Target, Transcription-repair coupling factor from Bacteroidota (possibly a single domain): MLKTKRRDFIALAGAVIGSAVLVNPLDALAMINPGEKKYVHQVYFWLKSPGNEADKTKLTEGLRTLASIKLIQQIHIGLPAKTERPVIDRSYALSLLLIFNNQKDQEAYQTHPTHLEFVKKYSALWERVQIYDSEDV

Starting design, a 65-residue minibinder: QNEREPTFEELMDEFIEIMKENKLKSMSRRERRRMFRQMRRAAKRAGLGEAVYYFFFYAFILPPQ

Structure prediction before any mutation:
Amino acid sequence: MLKTKRRDFIALAGAVIGSAVLVNPLDALAMINPGEKKYVHQVYFWLKSPGNEADKTKLTEGLRTLASIKLIQQIHIGLPAKTERPVIDRSYALSLLLIFNNQKDQEAYQTHPTHLEFVKKYSALWERVQIYDSEDV
Amino acid sequence: QNEREPTFEELMDEFIEIMKENKLKSMSRRERRRMFRQMRRAAKRAGLGEAVYYFFFYAFILPPQ
């Protein structure tokens, strides 16, 4: 009955090796961090004065101050890309993408003093925002 | 004495201080809702868009009630 012990070892080794050859990035991520679902916070800003480059620059500067918040794992600040298709909304002025390790960190970000200072100082620049919050599948 | 309603900036400074001192949990649900309503009125008076409402929405919903 020594085959059972060798088979268990091969199955365990195969699981580790198998995760290394997975082509599905979601499966690979789950094997690395099986207990955490990443949370993505996406914000799109429309300015009160569309086309005002100084206001866009000010808002960009404000968005960059958010990078000091240690809860944030990844930050991207963008402009509408030059792609044009009927399903693409290019009407916003700036976009913000934030990735958090979990829902609790995203919630804590909302009331973080640095984030509140950002809202206090820069909220007069925008007319509208649209937010999409998502979690790992 | 009839005091004027606080400005948006004044309410934000108060809220930032509450958060820096980690005192949000000591506020009752009524106190948080009252402050949220003050913020919405002050934001509206200041001509701020709906973004201000949205950014504080989580502050008043996330704590367990």
């Amino acid at each position: 009955m020594l085959k059972t012990k060798r088979r268990d070892f091969i199955a365990l080794a195969g699981a580790v090796i198998g995760s290394a050859v997975l082509v599905n990035p979601l499966d690979a991520l789950a094997m690395i961090n099986p207990g955490e679902k990443k949370y993505v916070h996406q914000v799109y800003f429309w300015l009160k004065s569309p086309g005002n480059e100084a206001d866009k620059t000010k808002l960009t500067e404000g968005l960059r101050t958010l990078a000091s918040i240690k809860l944030i794992q990844q930050i991207h600040i963008g402009l509408p890309a030059k792609t044009e298709r009927p399903v693409i909304d290019r009407s916003y002025a700036l976009s913000l993408l934030l990735i958090f390790n979990n829902q609790k960190d995203q919630e804590a970000y909302q009331t973080h003093p640095t984030h509140l200072e950002f809202v206090k100082k820069y909220s007069a620049l925008w007319e509208r925002v649209q937010i999409y919050d998502s979690e790992d599948v | 004495q009839n005091e004027r309603e606080p400005t948006f900036e004044e309410l934000m400074d108060e809220f930032i201080e509450i958060m820096k001192e980690n005192k949000l949990k000591s506020m009752s649900r009524r106190e948080r809702r009252r402050m949220f309503r003050q913020m919405r009125r002050a934001a509206k008076r200041a001509g701020l868009g709906e973004a201000v409402y949205y950014f504080f929405f989580y502050a008043f919903i996330l704590p367990p009630q």

The site is a helical stretch of the target, roughly Glu107 to Ala124, together with nearby Trp126, Glu127, Val129 and Lys48. The binder faces it with its first and third helices and a loop. All structures and binding effects here are computed, not measured in a laboratory. Each step makes replacements in the baseline, the best binder so far.

## Step 1: Ala59

Ala59, in the binder's third helix, only grazes target Thr111. Which direction does predicted binding move with isoleucine in place of Ala59?

Upward, and this becomes the baseline. Isoleucine packs against Thr111, probably filling space that alanine leaves empty. Binder Phe55 also gains target Gln110 and Leu116 while leaving Trp126.

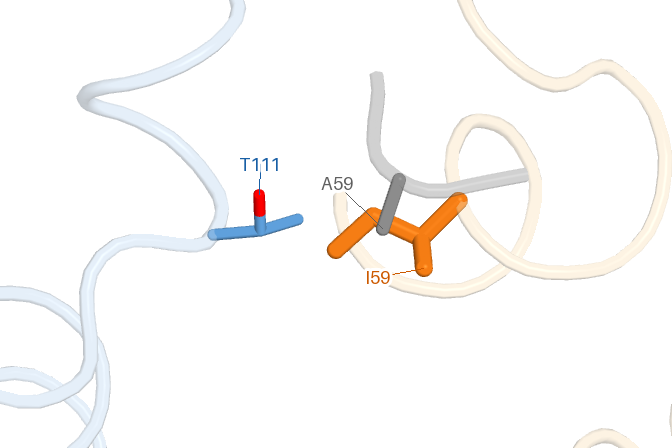
Isoleucine in place of Ala59 beside Thr111, with the old side chain gray, the new one orange and target residues blue. In every panel, a dashed line is a polar contact in that particular model; a bond that most other predictions lack is treated as absent in the text.

## Step 2: Ala46 and Tyr58

Ala46, in the second helix, brushes target Lys48, and Tyr58, in the third, brushes target Glu107. Would valine in place of Ala46 and phenylalanine in place of Tyr58 disrupt binding?

Yes, severely, the prediction says. The binder sits differently, with Val46 against target Val119, Ser123 and Trp126 and Phe58 lacking a steady partner. The new arrangement seems a poorer fit, though neither replacement can be singled out.

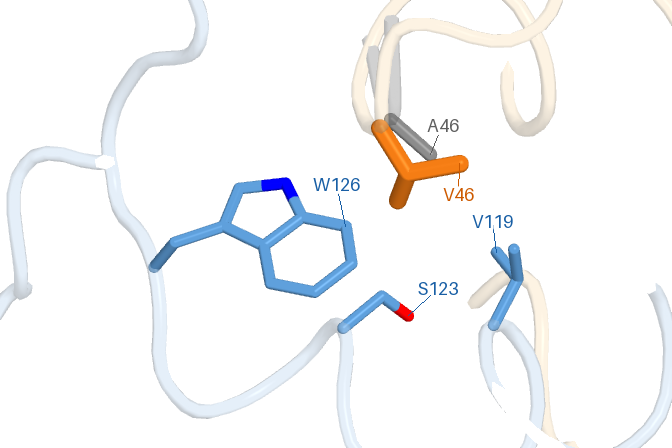
Valine in place of Ala46 near target Val119, Ser123 and Trp126, with the old binder laid onto the new pose.

## Step 3: Phe15, Ile16 and Gly47

First-helix Phe15 and Ile16 rest on target Leu116, with Ile16 also meeting Glu117. The backbone of loop residue Gly47 hydrogen-bonds to target Lys48. With tyrosine in place of Phe15, leucine in place of Ile16 and alanine in place of Gly47, would the binder lose grip?

Yes, its predicted grip loosens greatly, and no reliable pose emerges. A buried hydroxyl, altered branching or a stiffer loop could each be responsible.

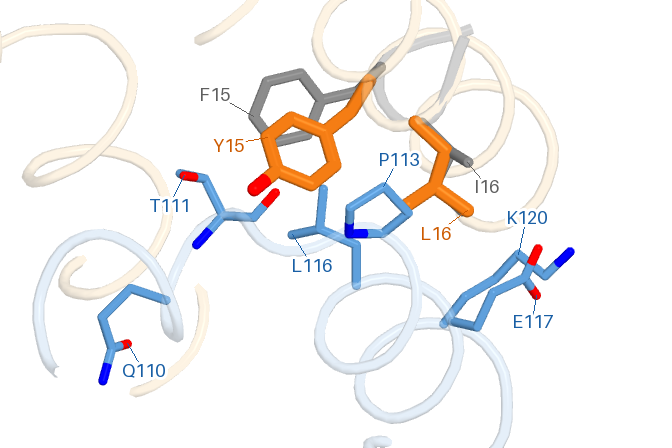
Tyrosine in place of Phe15 and leucine in place of Ile16, overlaid on the earlier pose near target Leu116 and Glu117.

## Step 4: Leu11

Leu11, in the first helix, has no lasting target contact. Which way does computed binding move with alanine in place of Leu11?

Downward. Alanine makes no steady contact either, though binder Phe8 now leans on target Lys120. The contacts do not explain the loss; leucine may support the binder's own fold.

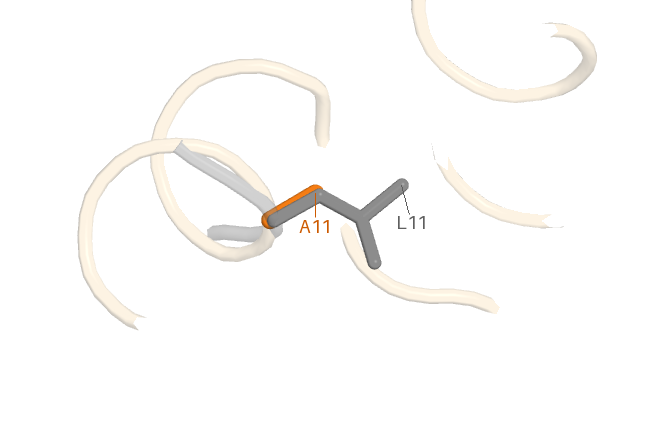
Alanine in place of Leu11, with no target residue close enough to draw.

## Step 5: Ala51

Ala51, in the third helix, lies against target Val129. Would serine in place of Ala51 disrupt binding?

No, it enhances predicted binding and joins the baseline. Serine keeps the Val129 contact and hydrogen-bonds to target Trp126, so the gain likely comes from adding a polar group with little extra bulk.

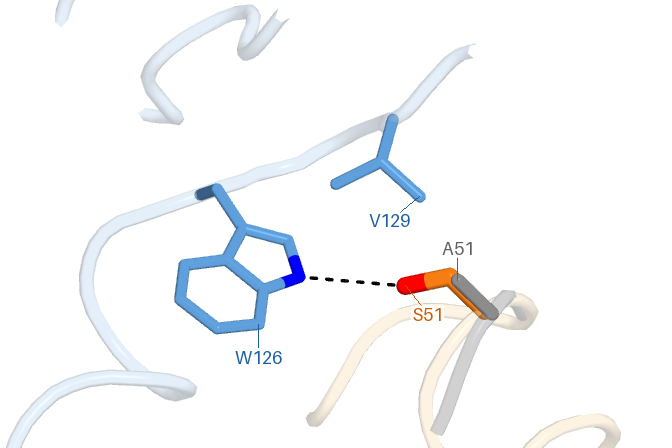
Serine in place of Ala51 beside target Trp126 and Val129.

## Step 6: Lys20 and Ala46

Lys20, in the first helix, rests on target Pro113, while Ala46 has no steady partner. Would tryptophan in place of Lys20 and glutamate in place of Ala46 cost the binder grip?

Yes, the modelled grip is far weaker, with no trustworthy pose. Either the bulky ring or the new negative charge might be the cause.

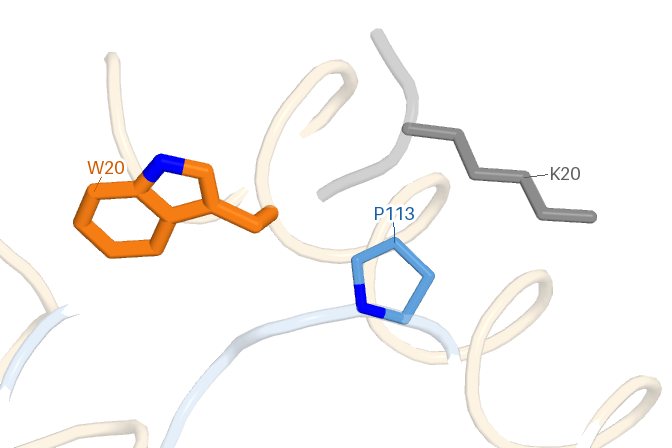
Tryptophan in place of Lys20, overlaid on the earlier pose near target Pro113.

## Step 7: Met12

First-helix Met12 spans target Leu116, Val119 and Lys120. Where does predicted binding go with valine in place of Met12?

Sharply downward. Valine no longer reaches Val119, which binder Phe56 now touches, and binder Met19 loses target Leu116. A short, branched side chain probably fills this space poorly and is less suited to a helix.

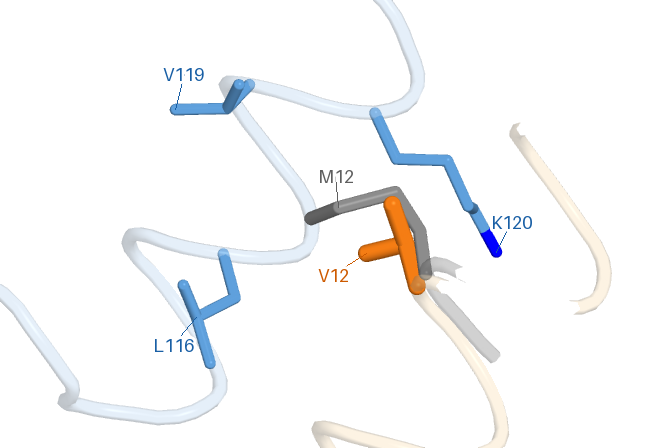
Valine in place of Met12 beside target Leu116, Val119 and Lys120.

## Step 8: Phe55

Phe55, in the third helix, nestles among target Gln110, His115, Leu116 and Val119. Would isoleucine in place of Phe55 disrupt binding?

Yes, computed binding is badly disrupted. Only the Val119 contact survives, suggesting that a hydrophobic side chain needs the ring's breadth to cover this patch.

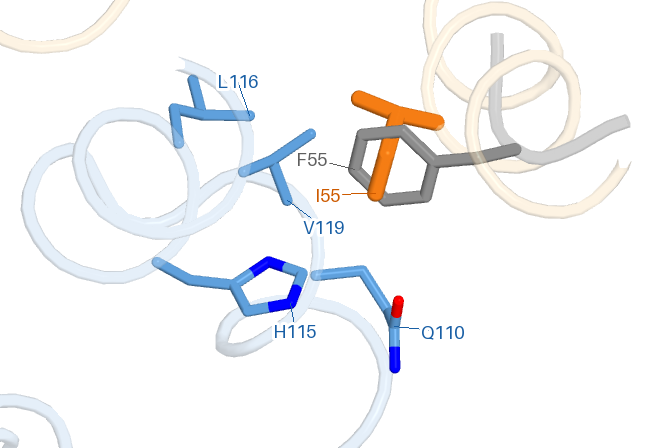
Isoleucine in place of Phe55 near target Gln110, His115, Leu116 and Val119.

## Step 9: Phe8 and Glu9

In the first helix, Phe8 skims target Val119, Lys120 and Ser123, and Glu9 skims Lys120. If tyrosine in place of Phe8 and phenylalanine in place of Glu9 were introduced, would the grip loosen?

Yes, the expected loss is large, and no dependable pose is found. Added bulk may crowd the edge of the site, but the replacements cannot be judged separately.

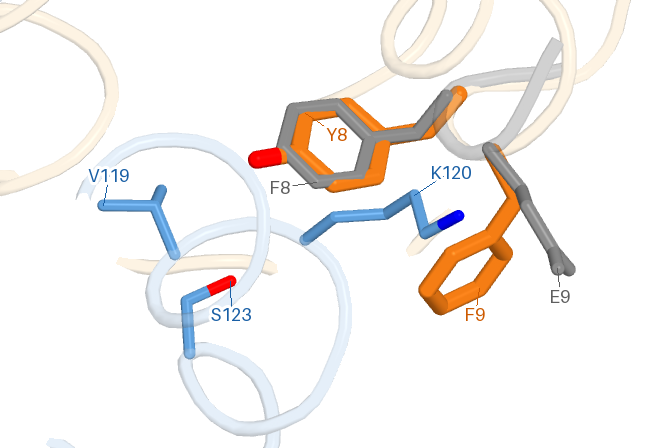
Tyrosine in place of Phe8 and phenylalanine in place of Glu9, overlaid on the earlier pose near target Val119, Lys120 and Ser123.

## Step 10: Ser51

Ser51 hydrogen-bonds to target Trp126 and touches Val129. Which direction does modelled binding take with leucine in place of Ser51?

Steeply downward. Leucine touches both residues but loses the hydrogen bond. Since alanine also lacks that bond yet serves in the early baselines, leucine's size is probably part of the problem.

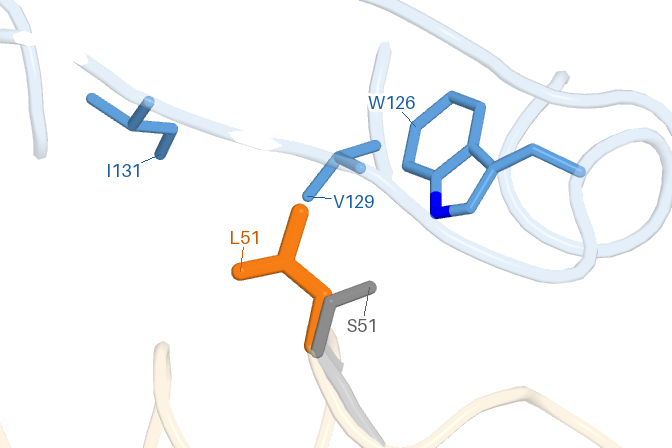
Leucine in place of Ser51 near target Trp126, Val129 and Ile131, with the old binder laid onto the new pose.

## Step 11: Leu11, Leu48 and Phe55

Leu11 has no steady partner, loop residue Leu48 lies on target Ala124, and Phe55 covers target Gln110, His115, Leu116 and Val119. Would alanine in place of Leu11, alanine in place of Leu48 and leucine in place of Phe55 disrupt binding?

Yes, heavily, by prediction. Ala48 only grazes the target, and Leu55 loses Gln110 and Leu116. Binder Phe8 gains target Lys120 and binder Val52 gains Val119, but these apparently cannot offset the combined loss of hydrophobic bulk.

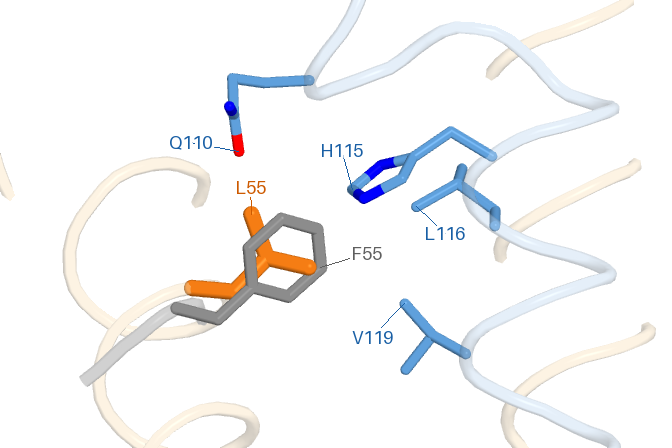
Leucine in place of Phe55 near target Gln110, His115, Leu116 and Val119.

## Step 12: Met19 and Gly49

First-helix Met19 contacts target Thr111 and Leu116, and loop residue Gly49 just reaches target Glu127. With valine in place of Met19 and alanine in place of Gly49, would the binder lose grip?

No, its predicted grip tightens, and both replacements enter the baseline. Val19 keeps Leu116 and trades Thr111 for Pro113, while Ala49 settles against target Trp126 and Glu127. Closer packing at either spot could account for the gain.

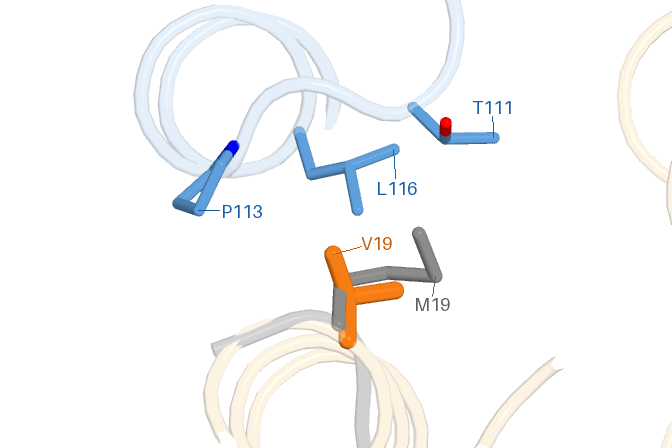
Valine in place of Met19 near target Thr111, Pro113 and Leu116.

## Step 13: Val19 and Lys20

Val19 touches target Pro113 and Leu116, and Lys20 also touches Pro113. Which way does computed binding move with threonine in place of Val19 and glutamate in place of Lys20?

Downward. Thr19 loses Pro113, although Glu20 retains it. A hydroxyl may suit this nonpolar patch poorly, or the reversed charge may be unwelcome.

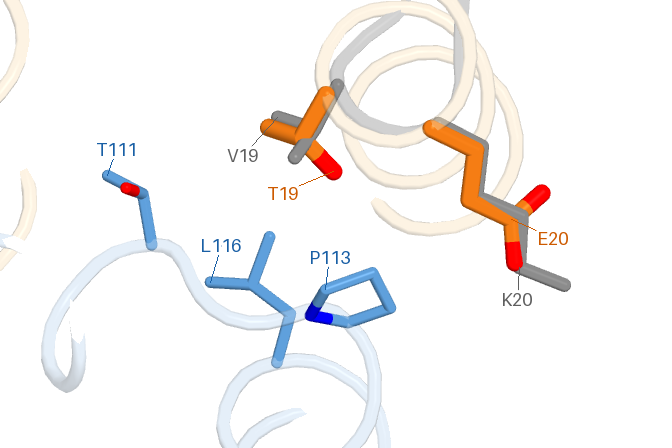
Threonine in place of Val19 and glutamate in place of Lys20 near target Thr111, Pro113 and Leu116.

## Step 14: Lys20 and Gln65

Lys20 rests on target Pro113, and the binder's terminal Gln65 shares a backbone hydrogen bond with target Gln103. Would glycine in place of Lys20 and histidine in place of Gln65 disrupt binding?

Yes, predicted binding falls a long way, leaving no convincing pose. Glycine removes a packing side chain and tends to destabilize helices, though histidine may contribute too.

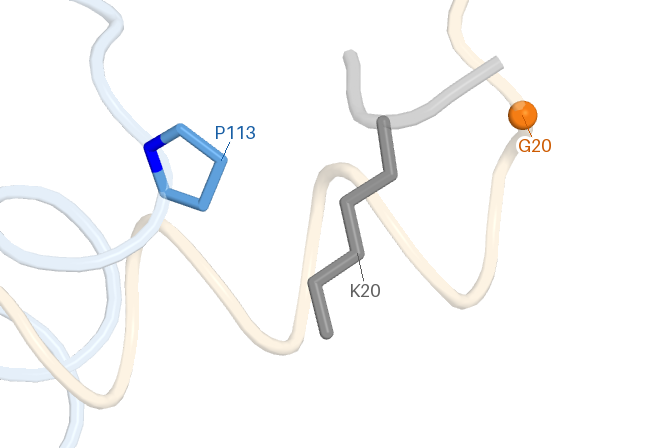
Glycine in place of Lys20, overlaid on the earlier pose near target Pro113.

## Step 15: Leu11 and Phe15

Leu11 still lacks a steady partner, and Phe15 lies on target Leu116. Would alanine in place of Leu11 and leucine in place of Phe15 loosen the grip?

No, the modelled grip stays about the same, and the baseline stands. Leu15 keeps Leu116, so a ring seems dispensable here. Binder Phe8 gains target Lys120, and binder Tyr58 gains Gln110. Why the loss seen with Ala11 in step 4 does not recur is unclear.

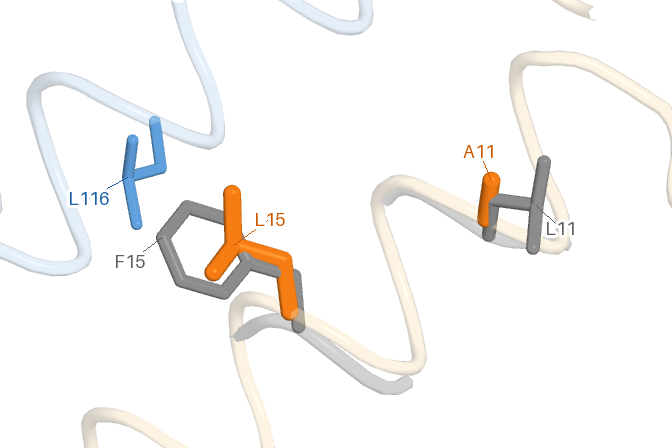
Alanine in place of Leu11 and leucine in place of Phe15, with target Leu116.

## Step 16: Glu50, Tyr53 and Pro63

Third-helix Glu50 and Tyr53 and tail residue Pro63 make no lasting target contact. Where does predicted binding go with glutamine in place of Glu50, isoleucine in place of Tyr53 and leucine in place of Pro63?

Upward, and all three are carried forward. None gains a steady contact, but binder Tyr58 and Ile59 now pack against target Gln110, and binder Asp13 no longer sits near the like-charged target Glu117. The effect is presumably indirect, through how the helices settle.

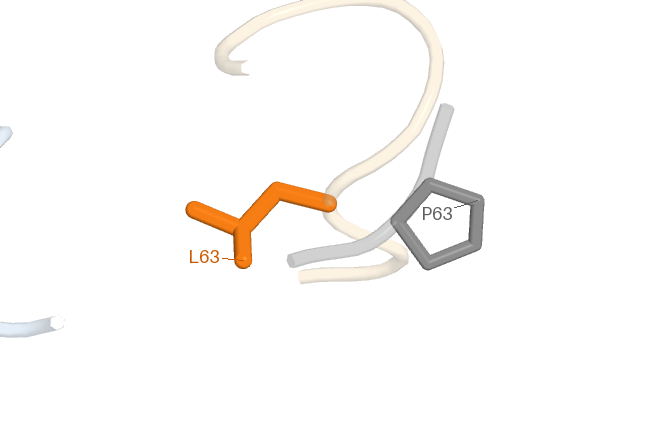
Leucine in place of Pro63, with no target residue close enough to draw.

## Step 17: Glu9

Glu9 leans on target Lys120. Would alanine in place of Glu9 disrupt binding?

No, computed binding looks undisturbed, and the baseline keeps glutamate. Alanine only brushes Lys120, and binder Asp13 is again close to target Glu117. Neither change seems to matter much.

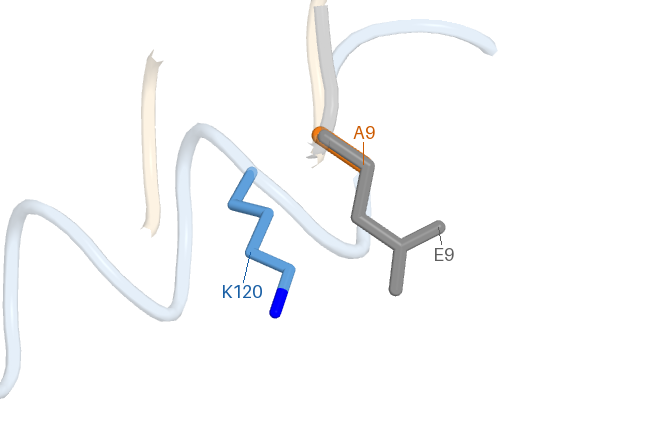
Alanine in place of Glu9 beside target Lys120.

## Step 18: Phe55

Phe55 still covers target Gln110, His115, Leu116 and Val119. With only leucine in place of Phe55, would the binder lose grip?

Yes, its predicted grip weakens drastically, with no reliable pose. Like isoleucine, leucine probably cannot match the broad, flat ring.

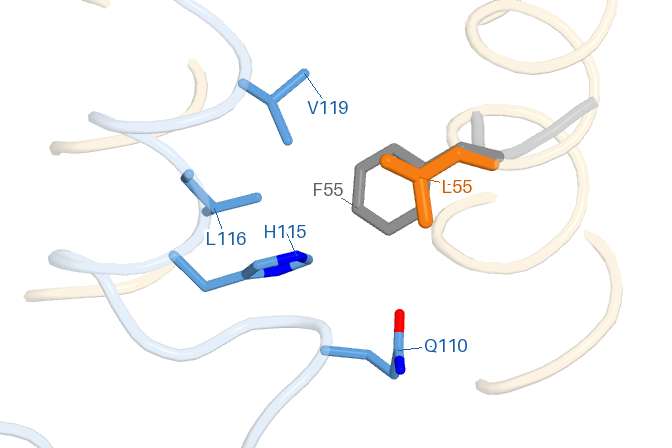
Leucine in place of Phe55, overlaid on the earlier pose near target Gln110, His115, Leu116 and Val119.

## What the target wants

The best design, from step 16, is confidently modelled and predicted to bind far better than the start. It carries Val19, Ala49, Gln50, Ser51, Ile53, Ile59 and Leu63.

Final design: QNEREPTFEELMDEFIEIVKENKLKSMSRRERRRMFRQMRRAAKRAGLAQSVIYFFFYIFILLPQ

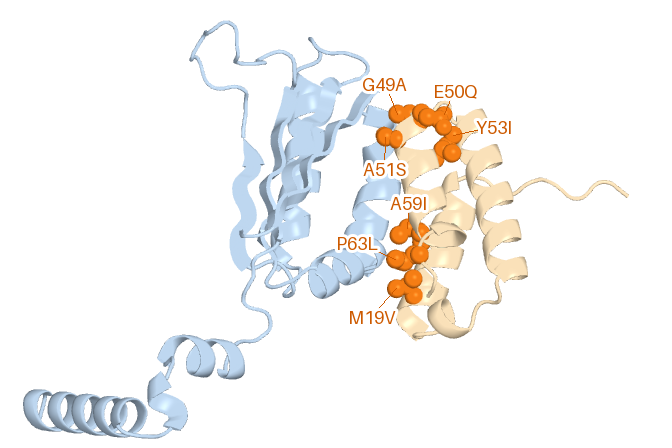
The final complex, with the target pale blue, the binder pale orange and side chains that differ from the start as orange spheres.

The predictions favor hydrophobic cover over target Leu116 and Val119, above all an aromatic ring at binder position 55 and a long side chain at 12. Binder positions 15, 16 and 19 extend that cover with nonpolar residues, and isoleucine at 59 reaches target Gln110 and Thr111. Near target Trp126, the models favor a small hydrogen-bonding serine at 51, and alanine at 49 is part of a favorable pair. The best design also retains Lys20 on target Pro113, Gly47's backbone bond to target Lys48, and Asp13's salt bridge to target Lys120.

They weigh against smaller aliphatic residues at binder position 55, shortening at 12 and bulk at 51. Replacements at 20 and 46 also fare poorly, though they are only seen alongside other changes.